User: A histidine flanked by a tyrosine and a phenylalanine marks this site, on the last strand of a DUF4165 domain-containing protein from Enterobacteriaceae.

Target: MTLNLISGLDRYERVTVTRDSDKKVMYSSVSTKTSVADRIVAADGTEYYGKDMVLPALGEGTFTVVNETLDIRQTVVSTSTYHFIVD

Starting nanobody: QVQLQESGGGLVQAGGSLRLSCAASGSISSNNNDGWYRQAPGKQRELLASILYNGAKIYADSVKDRFTISRDNAKNTVYLQINSLKPEDTAVYYCNSGVADDGGRQPPYWGQGTQVTVSS

Structure prediction before any mutation:
Amino acid sequence: MTLNLISGLDRYERVTVTRDSDKKVMYSSVSTKTSVADRIVAADGTEYYGKDMVLPALGEGTFTVVNETLDIRQTVVSTSTYHFIVD
Amino acid sequence: QVQLQESGGGLVQAGGSLRLSCAASGSISSNNNDGWYRQAPGKQRELLASILYNGAKIYADSVKDRFTISRDNAKNTVYLQINSLKPEDTAVYYCNSGVADDGGRQPPYWGQGTQVTVSS
Repeated sequence: MTLNLISGLDRYERVTVTRDSDKKVMYSSVSTKTSVADRIVAADGTEYYGKDMVLPALGEGTFTVVNETLDIRQTVVSTSTYHFIVD
Repeated sequence: QVQLQESGGGLVQAGGSLRLSCAASGSISSNNNDGWYRQAPGKQRELLASILYNGAKIYADSVKDRFTISRDNAKNTVYLQINSLKPEDTAVYYCNSGVADDGGRQPPYWGQGTQVTVSS
């Protein structure tokens, strides 16, 4: 399962996936730094920097995904939380 | 190769609901991840919900109790039900679609957007 992350230039994306039922950490990794090679242009002309991260098979259940965007100094500049539902 | 058309936006009172639709046409793959995003003026585009090729669903924490994503594969259409709307939900809503597992990075397809305006 691939996550398509939206980021800025010169950023790292740190992703942690936790299973809600027992709080087991299913995945934890940091992307490579975004560069000009990661640029994506949307149909409306908006530019952003994409990264892909491949998750292991999670199984059925619900999961909490925390995505932290890090700057070049490894400081968290934003945090996003998502809820996965795998039937 | 793929064209996406959003519809269902409009002006609604706070507490109201809308159902957004994203119809796909062209060379459609069965292995797509589909998503709904929004962008308010002066803000970055943010992910709201996604439905993956394997049927798994993703919701941003800010909307998980109010928004529901679904997909009708027979109609090549993805829906976003948006309930209990607040003025801060005012934005242009975009759908996207991309091949989930093609062995290489492909740019996703984006729709043109549909405006949602929530009055207080």

How do they meet?

Reply: The nanobody's CDR2 region pairs backbone to backbone with target T81, H83 and I85, while CDR3 reaches target D52. Numbering is sequential along each chain. Every structure and effect on binding here comes from computation, not experiment. Each mutant changes the template, the best nanobody so far; the residues it touches are the target's.

User: N33 in CDR1 grazes T2 and N4; in CDR2, A56 touches V86 and Y59 lies against I85. What does N33A/A56H/Y59F do?

Reply: Predicted affinity decreases sharply, and no reliable complex emerges. The three effects cannot be separated.

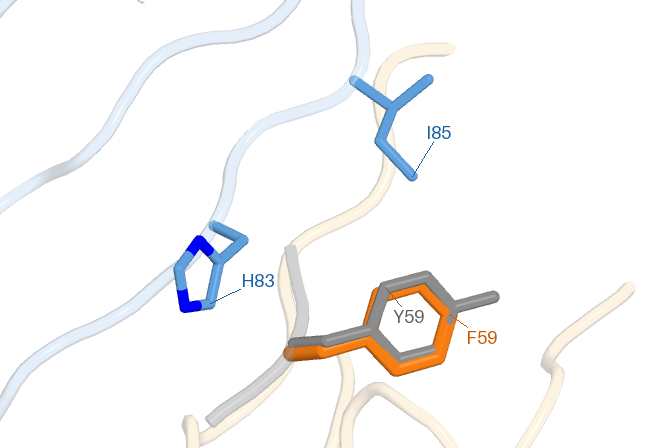
Y59F overlaid on the template's pose, with the old side chain gray, the new orange, and target H83 and I85 blue. Each close-up shows one of several predicted models, with close polar atoms joined by dashes; only those that persist from model to model count as bonds in the text.

User: And A56I/I58V? A56 meets only V86, while I58 rests on Y82 and F84.

Reply: This mutant is expected to be a stronger binder and becomes the template. I56 spans M1, F84 and V86, and V58 keeps both aromatic partners. Wider hydrophobic coverage probably outweighs the framework's lost contacts with D44 and Y48.

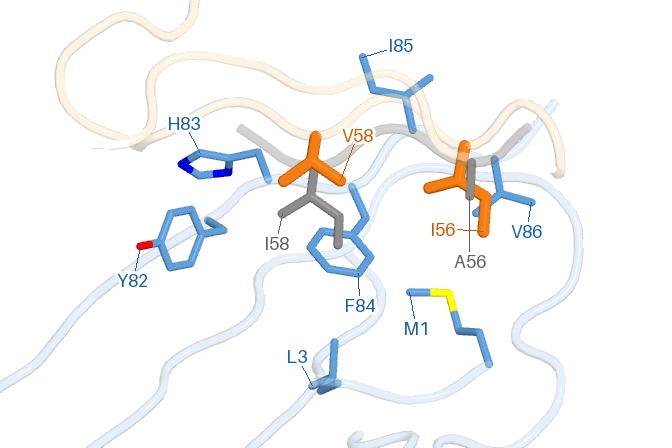
A56I/I58V beside target M1, Y82, F84 and V86.

User: What about L52Q/N54D/I56Y? All three CDR2 residues touch M1, N54 only faintly.

Reply: A much weaker binder is expected, with no dependable pose. Added polarity and a bulky ring may both suit this hydrophobic patch poorly.

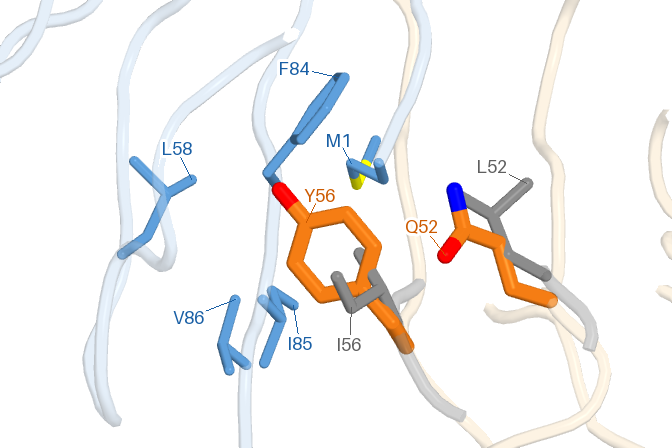
L52Q and I56Y overlaid on the template's pose near target M1, F84 and V86.

User: K57 pairs with the I85 backbone, while G104 and P107 in CDR3 lack steady partners. How does K57R/G104R/P107T fare?

Reply: Predicted affinity increases, and all three changes carry forward. R57 keeps the backbone bond, lies against I85 and forms a salt bridge with D87. That is the likeliest source, though not an isolated one: R104 also brushes N4 and D52, and T107 brushes I40 and V41.

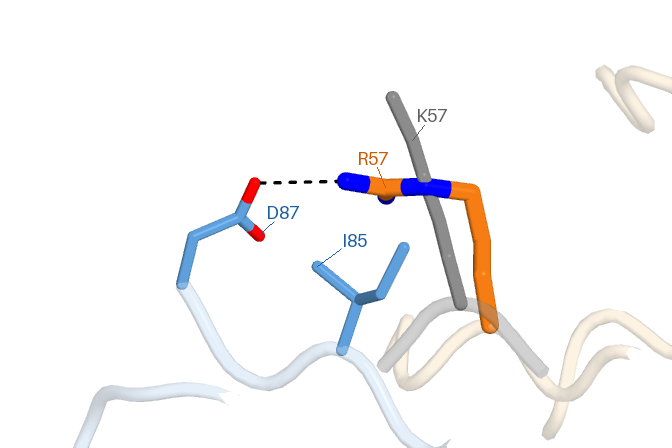
K57R beside target I85 and D87.

User: What of I56T/R57A/V58A, in the stretch covering M1, Y82 and F84 through D87?

Reply: Predicted affinity decreases steeply, leaving no trustworthy pose. Smaller side chains presumably sacrifice both hydrophobic contact and the salt bridge.

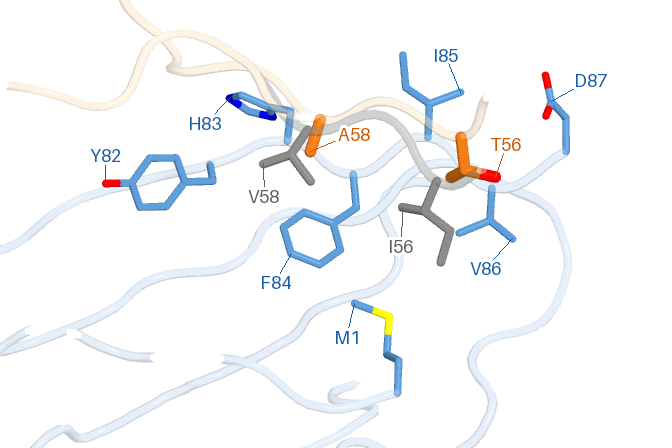
I56T and V58A overlaid on the template's pose near target M1, Y82, F84 and V86.

User: I56V/R57M/R105Y alters two of those again, plus CDR3's R105, which touches I40, G50 and K51 and pairs with D52. The result?

Reply: It is expected to be a far weaker binder and cannot be placed reliably. Removing two salt bridges while trimming I56 may be responsible.

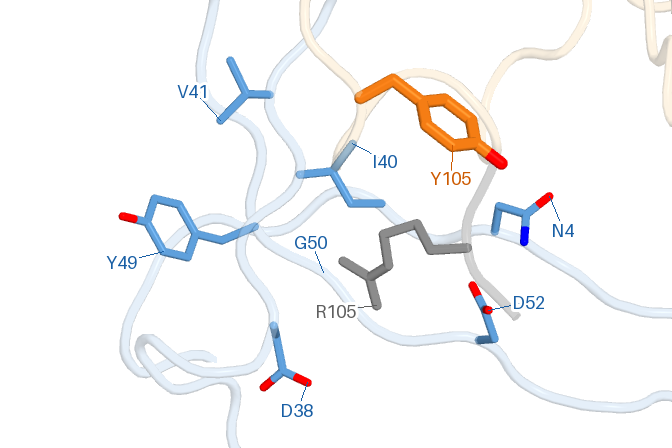
R105Y overlaid on the template's pose near target I40, G50 and D52.

User: And R57Y/V58F/Y59D, where the binder runs along target Y82 to I85?

Reply: Predicted affinity decreases greatly, without a credible complex. Possible causes include losing the D87 partner, crowding at 58 and removing the ring at 59.

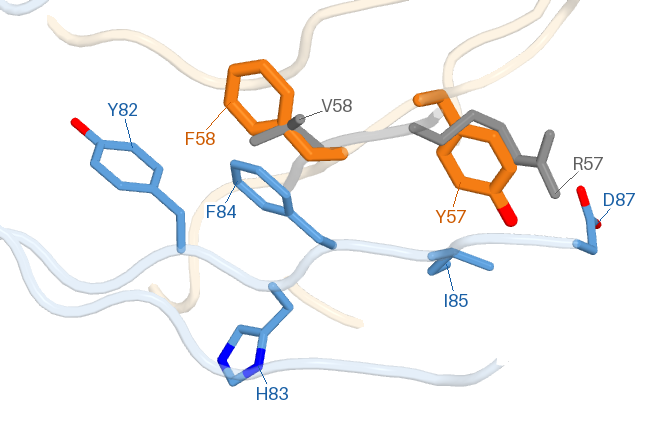
R57Y and V58F overlaid on the template's pose near target Y82, F84, I85 and D87.

User: R57 holds I85 and D87, whereas T107 only skims I40 and V41. What does R57I/T107S give?

Reply: A large decrease in predicted affinity, with no settled pose. The change at 107 is mild, so suspicion falls on isoleucine, which cannot pair with D87's charge.

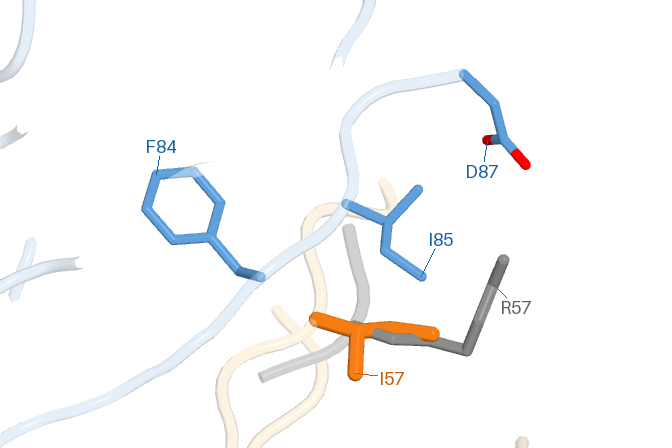
R57I beside target F84, I85 and D87.

User: How about I56P/Y59F? I56 covers M1, F84 and V86, and Y59 meets H83 and I85.

Reply: This is expected to be a weaker binder. F59 preserves tyrosine's contacts, but P56 reaches only V86, making proline the likelier cause.

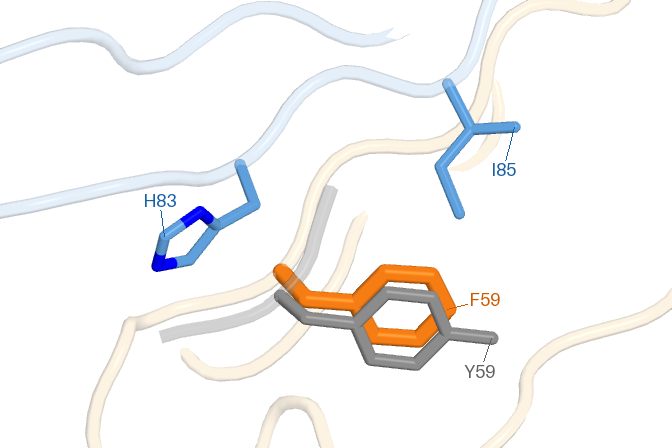
Y59F beside target H83 and I85.

User: Y53 grazes M1, I56 sits against it, and R57 bridges to D87. What happens with Y53D/I56W/R57I?

Reply: Predicted affinity decreases drastically, and no convincing pose remains. Isoleucine again cannot make the salt bridge, and tryptophan may be too large.

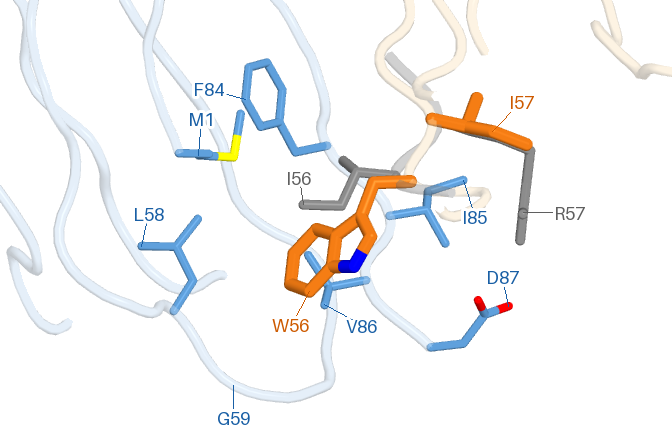
I56W and R57I overlaid on the template's pose near target M1, F84, V86 and D87.

User: And Y59T/P108S? Y59 leans on I85, and CDR3's P108 on A42 and Y48.

Reply: A weaker binder is expected. T59 keeps the backbone bond to H83 but loses I85, and S108 only brushes its neighbors. Both losses may matter, although binder W110 gains contact with A42.

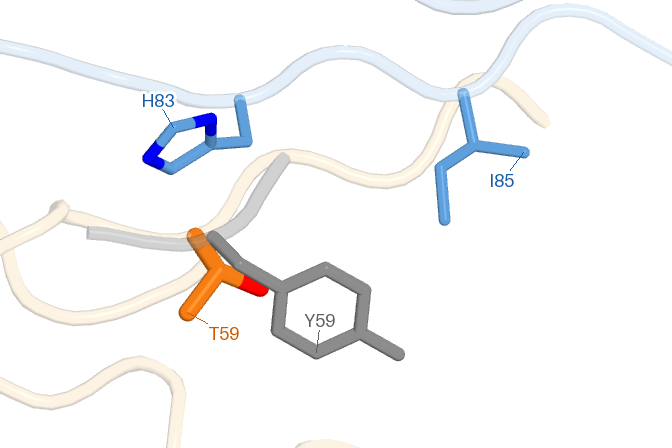
Y59T beside target H83 and I85.

User: V58 touches Y82 and F84, while R105 engages I40 and G50 through D52. What about V58F/R105T?

Reply: Predicted affinity decreases sharply. F58 retains its partners, but T105 has none. Binder D102 gains M1 and T2, while binder I56 and D61 lose packing against F84 and H83, respectively. The larger ring may disturb the fit along the strand.

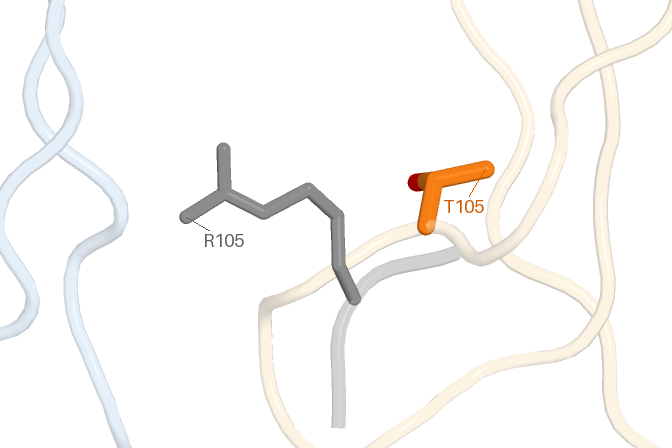
R105T, with the template overlaid on the mutant's pose.

User: A100 in CDR3 has no steady contact. What does A100I do?

Reply: Predicted affinity is essentially unchanged, so the template stays. I100 finds no partner either, though binder P108 picks up I40.

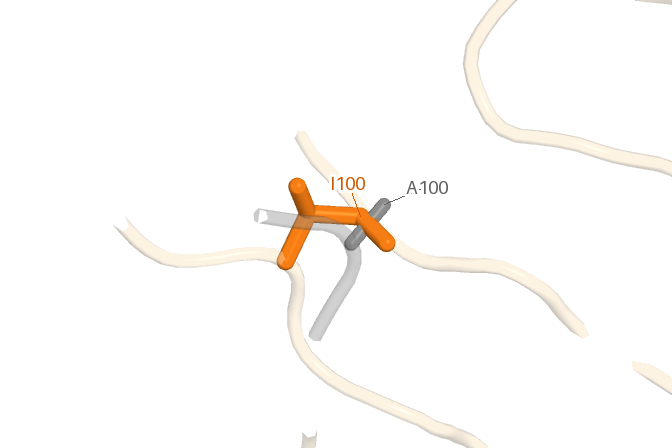
A100I, with no target residue close enough to draw.

User: And R105F/Y109I, replacing the partner of D52 and a tyrosine that touches A43?

Reply: Predicted affinity holds about level. F105 settles against I40, A42 and Y48; I109 loses A43, which binder T107 takes up. Hydrophobic contact may compensate for the salt bridge.

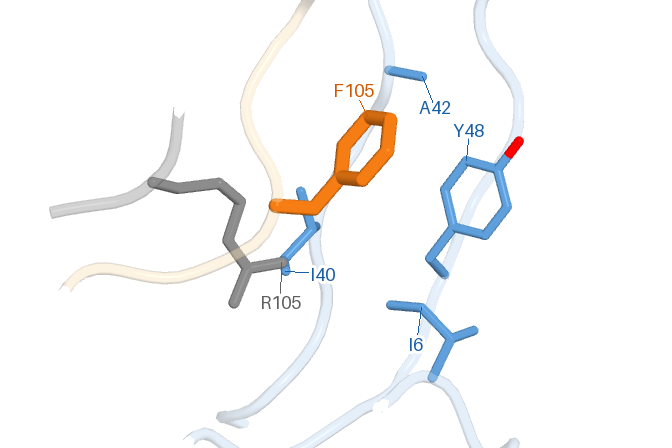
R105F near target I6, I40, A42 and Y48, with the template overlaid on the mutant's pose.

User: Y59 rests on I85, and CDR3's G103 skims T2 and D52. How does Y59R/G103N fare?

Reply: It is expected to be a much weaker binder. R59 keeps the backbone bond but loses I85, binder K64 leaves H83, and N103 merely grazes D52. This again suggests that I85 favors a ring beside it.

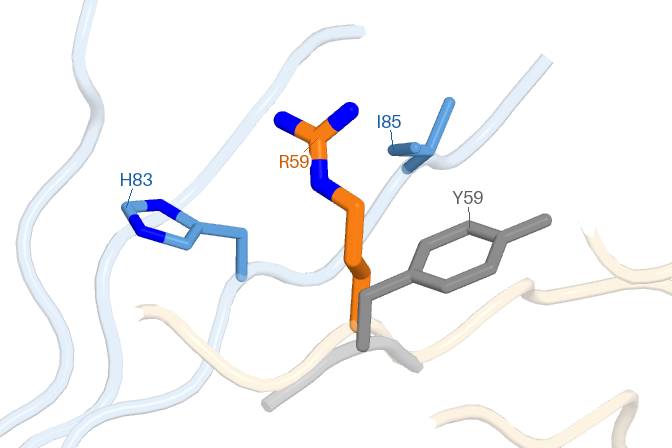
Y59R beside target H83 and I85.

User: What of R105I/P108Q? R105 pairs with D52, and P108 touches A42 and Y48.

Reply: There is little difference in predicted affinity. I105 has no steady partner, while Q108 keeps A42 and adds a backbone bond to A43. The arginine's contacts appear replaceable.

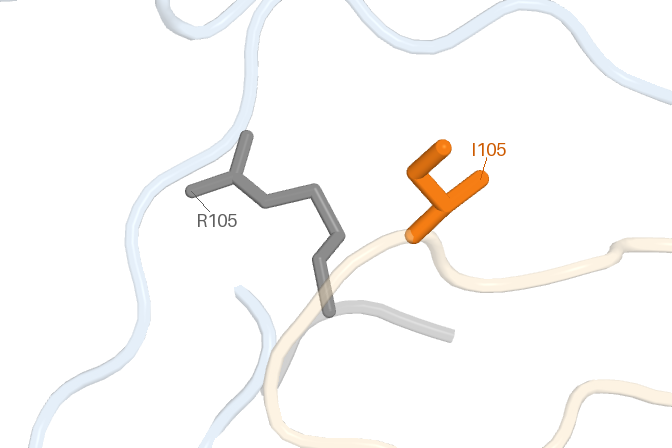
R105I, with the template overlaid on the mutant's pose.

User: And A100I/R105I, changing the unengaged alanine along with that same arginine?

Reply: Predicted affinity increases, making this the template. I105 lies against N4 and I100 grazes it. Binder N33 and the G103 backbone gain hydrogen bonds to N4; binder Y37 regains I6, while L52 loses M1. Since A100I alone is neutral, the pair may work by resettling CDR3 around N4.

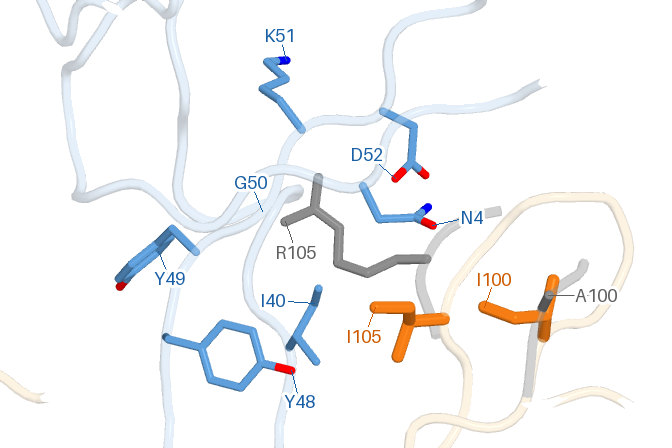
A100I/R105I near target N4, I40, Y48 and D52.

User: Neither D102 nor Q106 in CDR3 has a steady partner. What does D102S/Q106L do?

Reply: A weaker binder is expected. S102 stays free and L106 brushes I40 and V41. Binder N33 loses N4 and Y37 loses I6, which may outweigh a hydrogen bond gained from binder W110 to Y48.

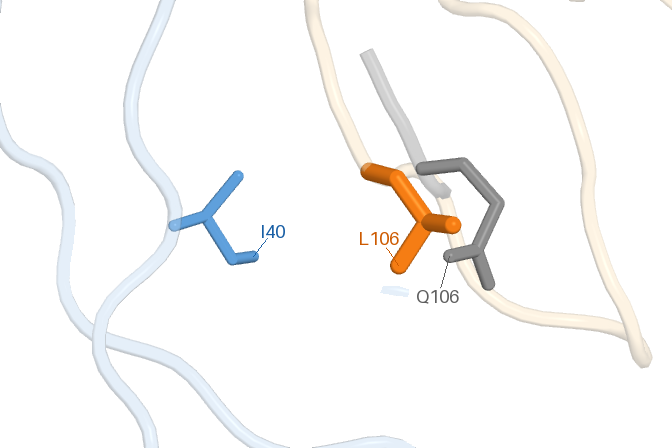
Q106L beside target I40.

User: And G98N, at another CDR3 position without steady contact?

Reply: Predicted affinity increases, and the change is kept. N98 has no steady partner, so its own contacts offer no explanation. The effect may be indirect: binder I105 gains I40 and W110 bonds to Y48, though Y37 loses I6.

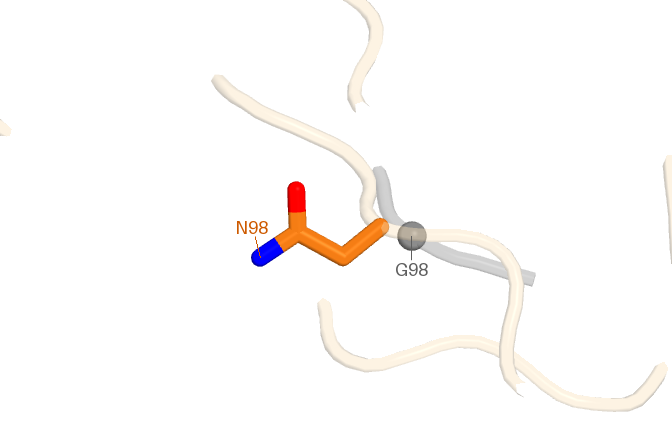
G98N, with no target residue close enough to draw.

User: Which design comes out best?

Reply: The one carrying A56I/K57R/I58V/G98N/A100I/G104R/R105I/P107T. It has a confidently modelled interface and is expected to be a far stronger binder than the starting nanobody.

Final sequence: QVQLQESGGGLVQAGGSLRLSCAASGSISSNNNDGWYRQAPGKQRELLASILYNGIRVYADSVKDRFTISRDNAKNTVYLQINSLKPEDTAVYYCNSNVIDDGRIQTPYWGQGTQVTVSS

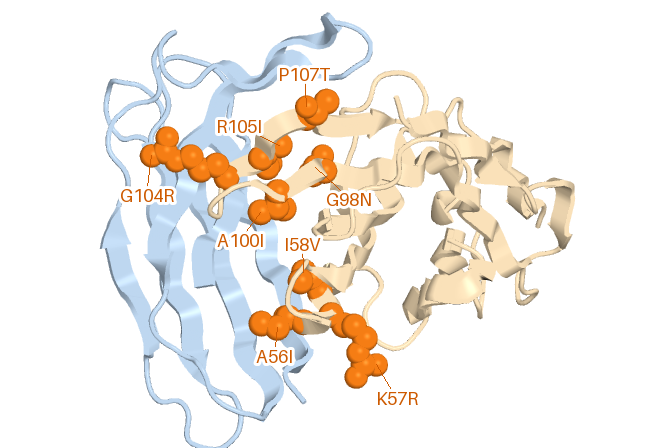
The final complex, with the target pale blue, the binder pale orange and the changed side chains as orange spheres.

User: So what does this target want from a binder?

Reply: The predictions favor backbone pairing with target T81, H83 and I85, supported by four CDR2 side chains. These are isoleucine at 56 over M1, F84 and V86; arginine at 57 reaching D87; a compact aliphatic residue at 58 against Y82 and F84; and an aromatic ring at 59 beside I85.

CDR3 appears more adaptable. In the favored arrangement, binder I105 touches N4 and I40, R104 forms the salt bridge with D52, and N33 and G103 hydrogen-bond to N4. Binder P108 and W110 cover A42 and Y48, respectively.

The predictions argue against removing the positive charge at 57, putting proline or aromatics at 56, phenylalanine at 58, or nonaromatic polar residues at 59. Those warnings all come from mutants with several changes, so each remains an inference.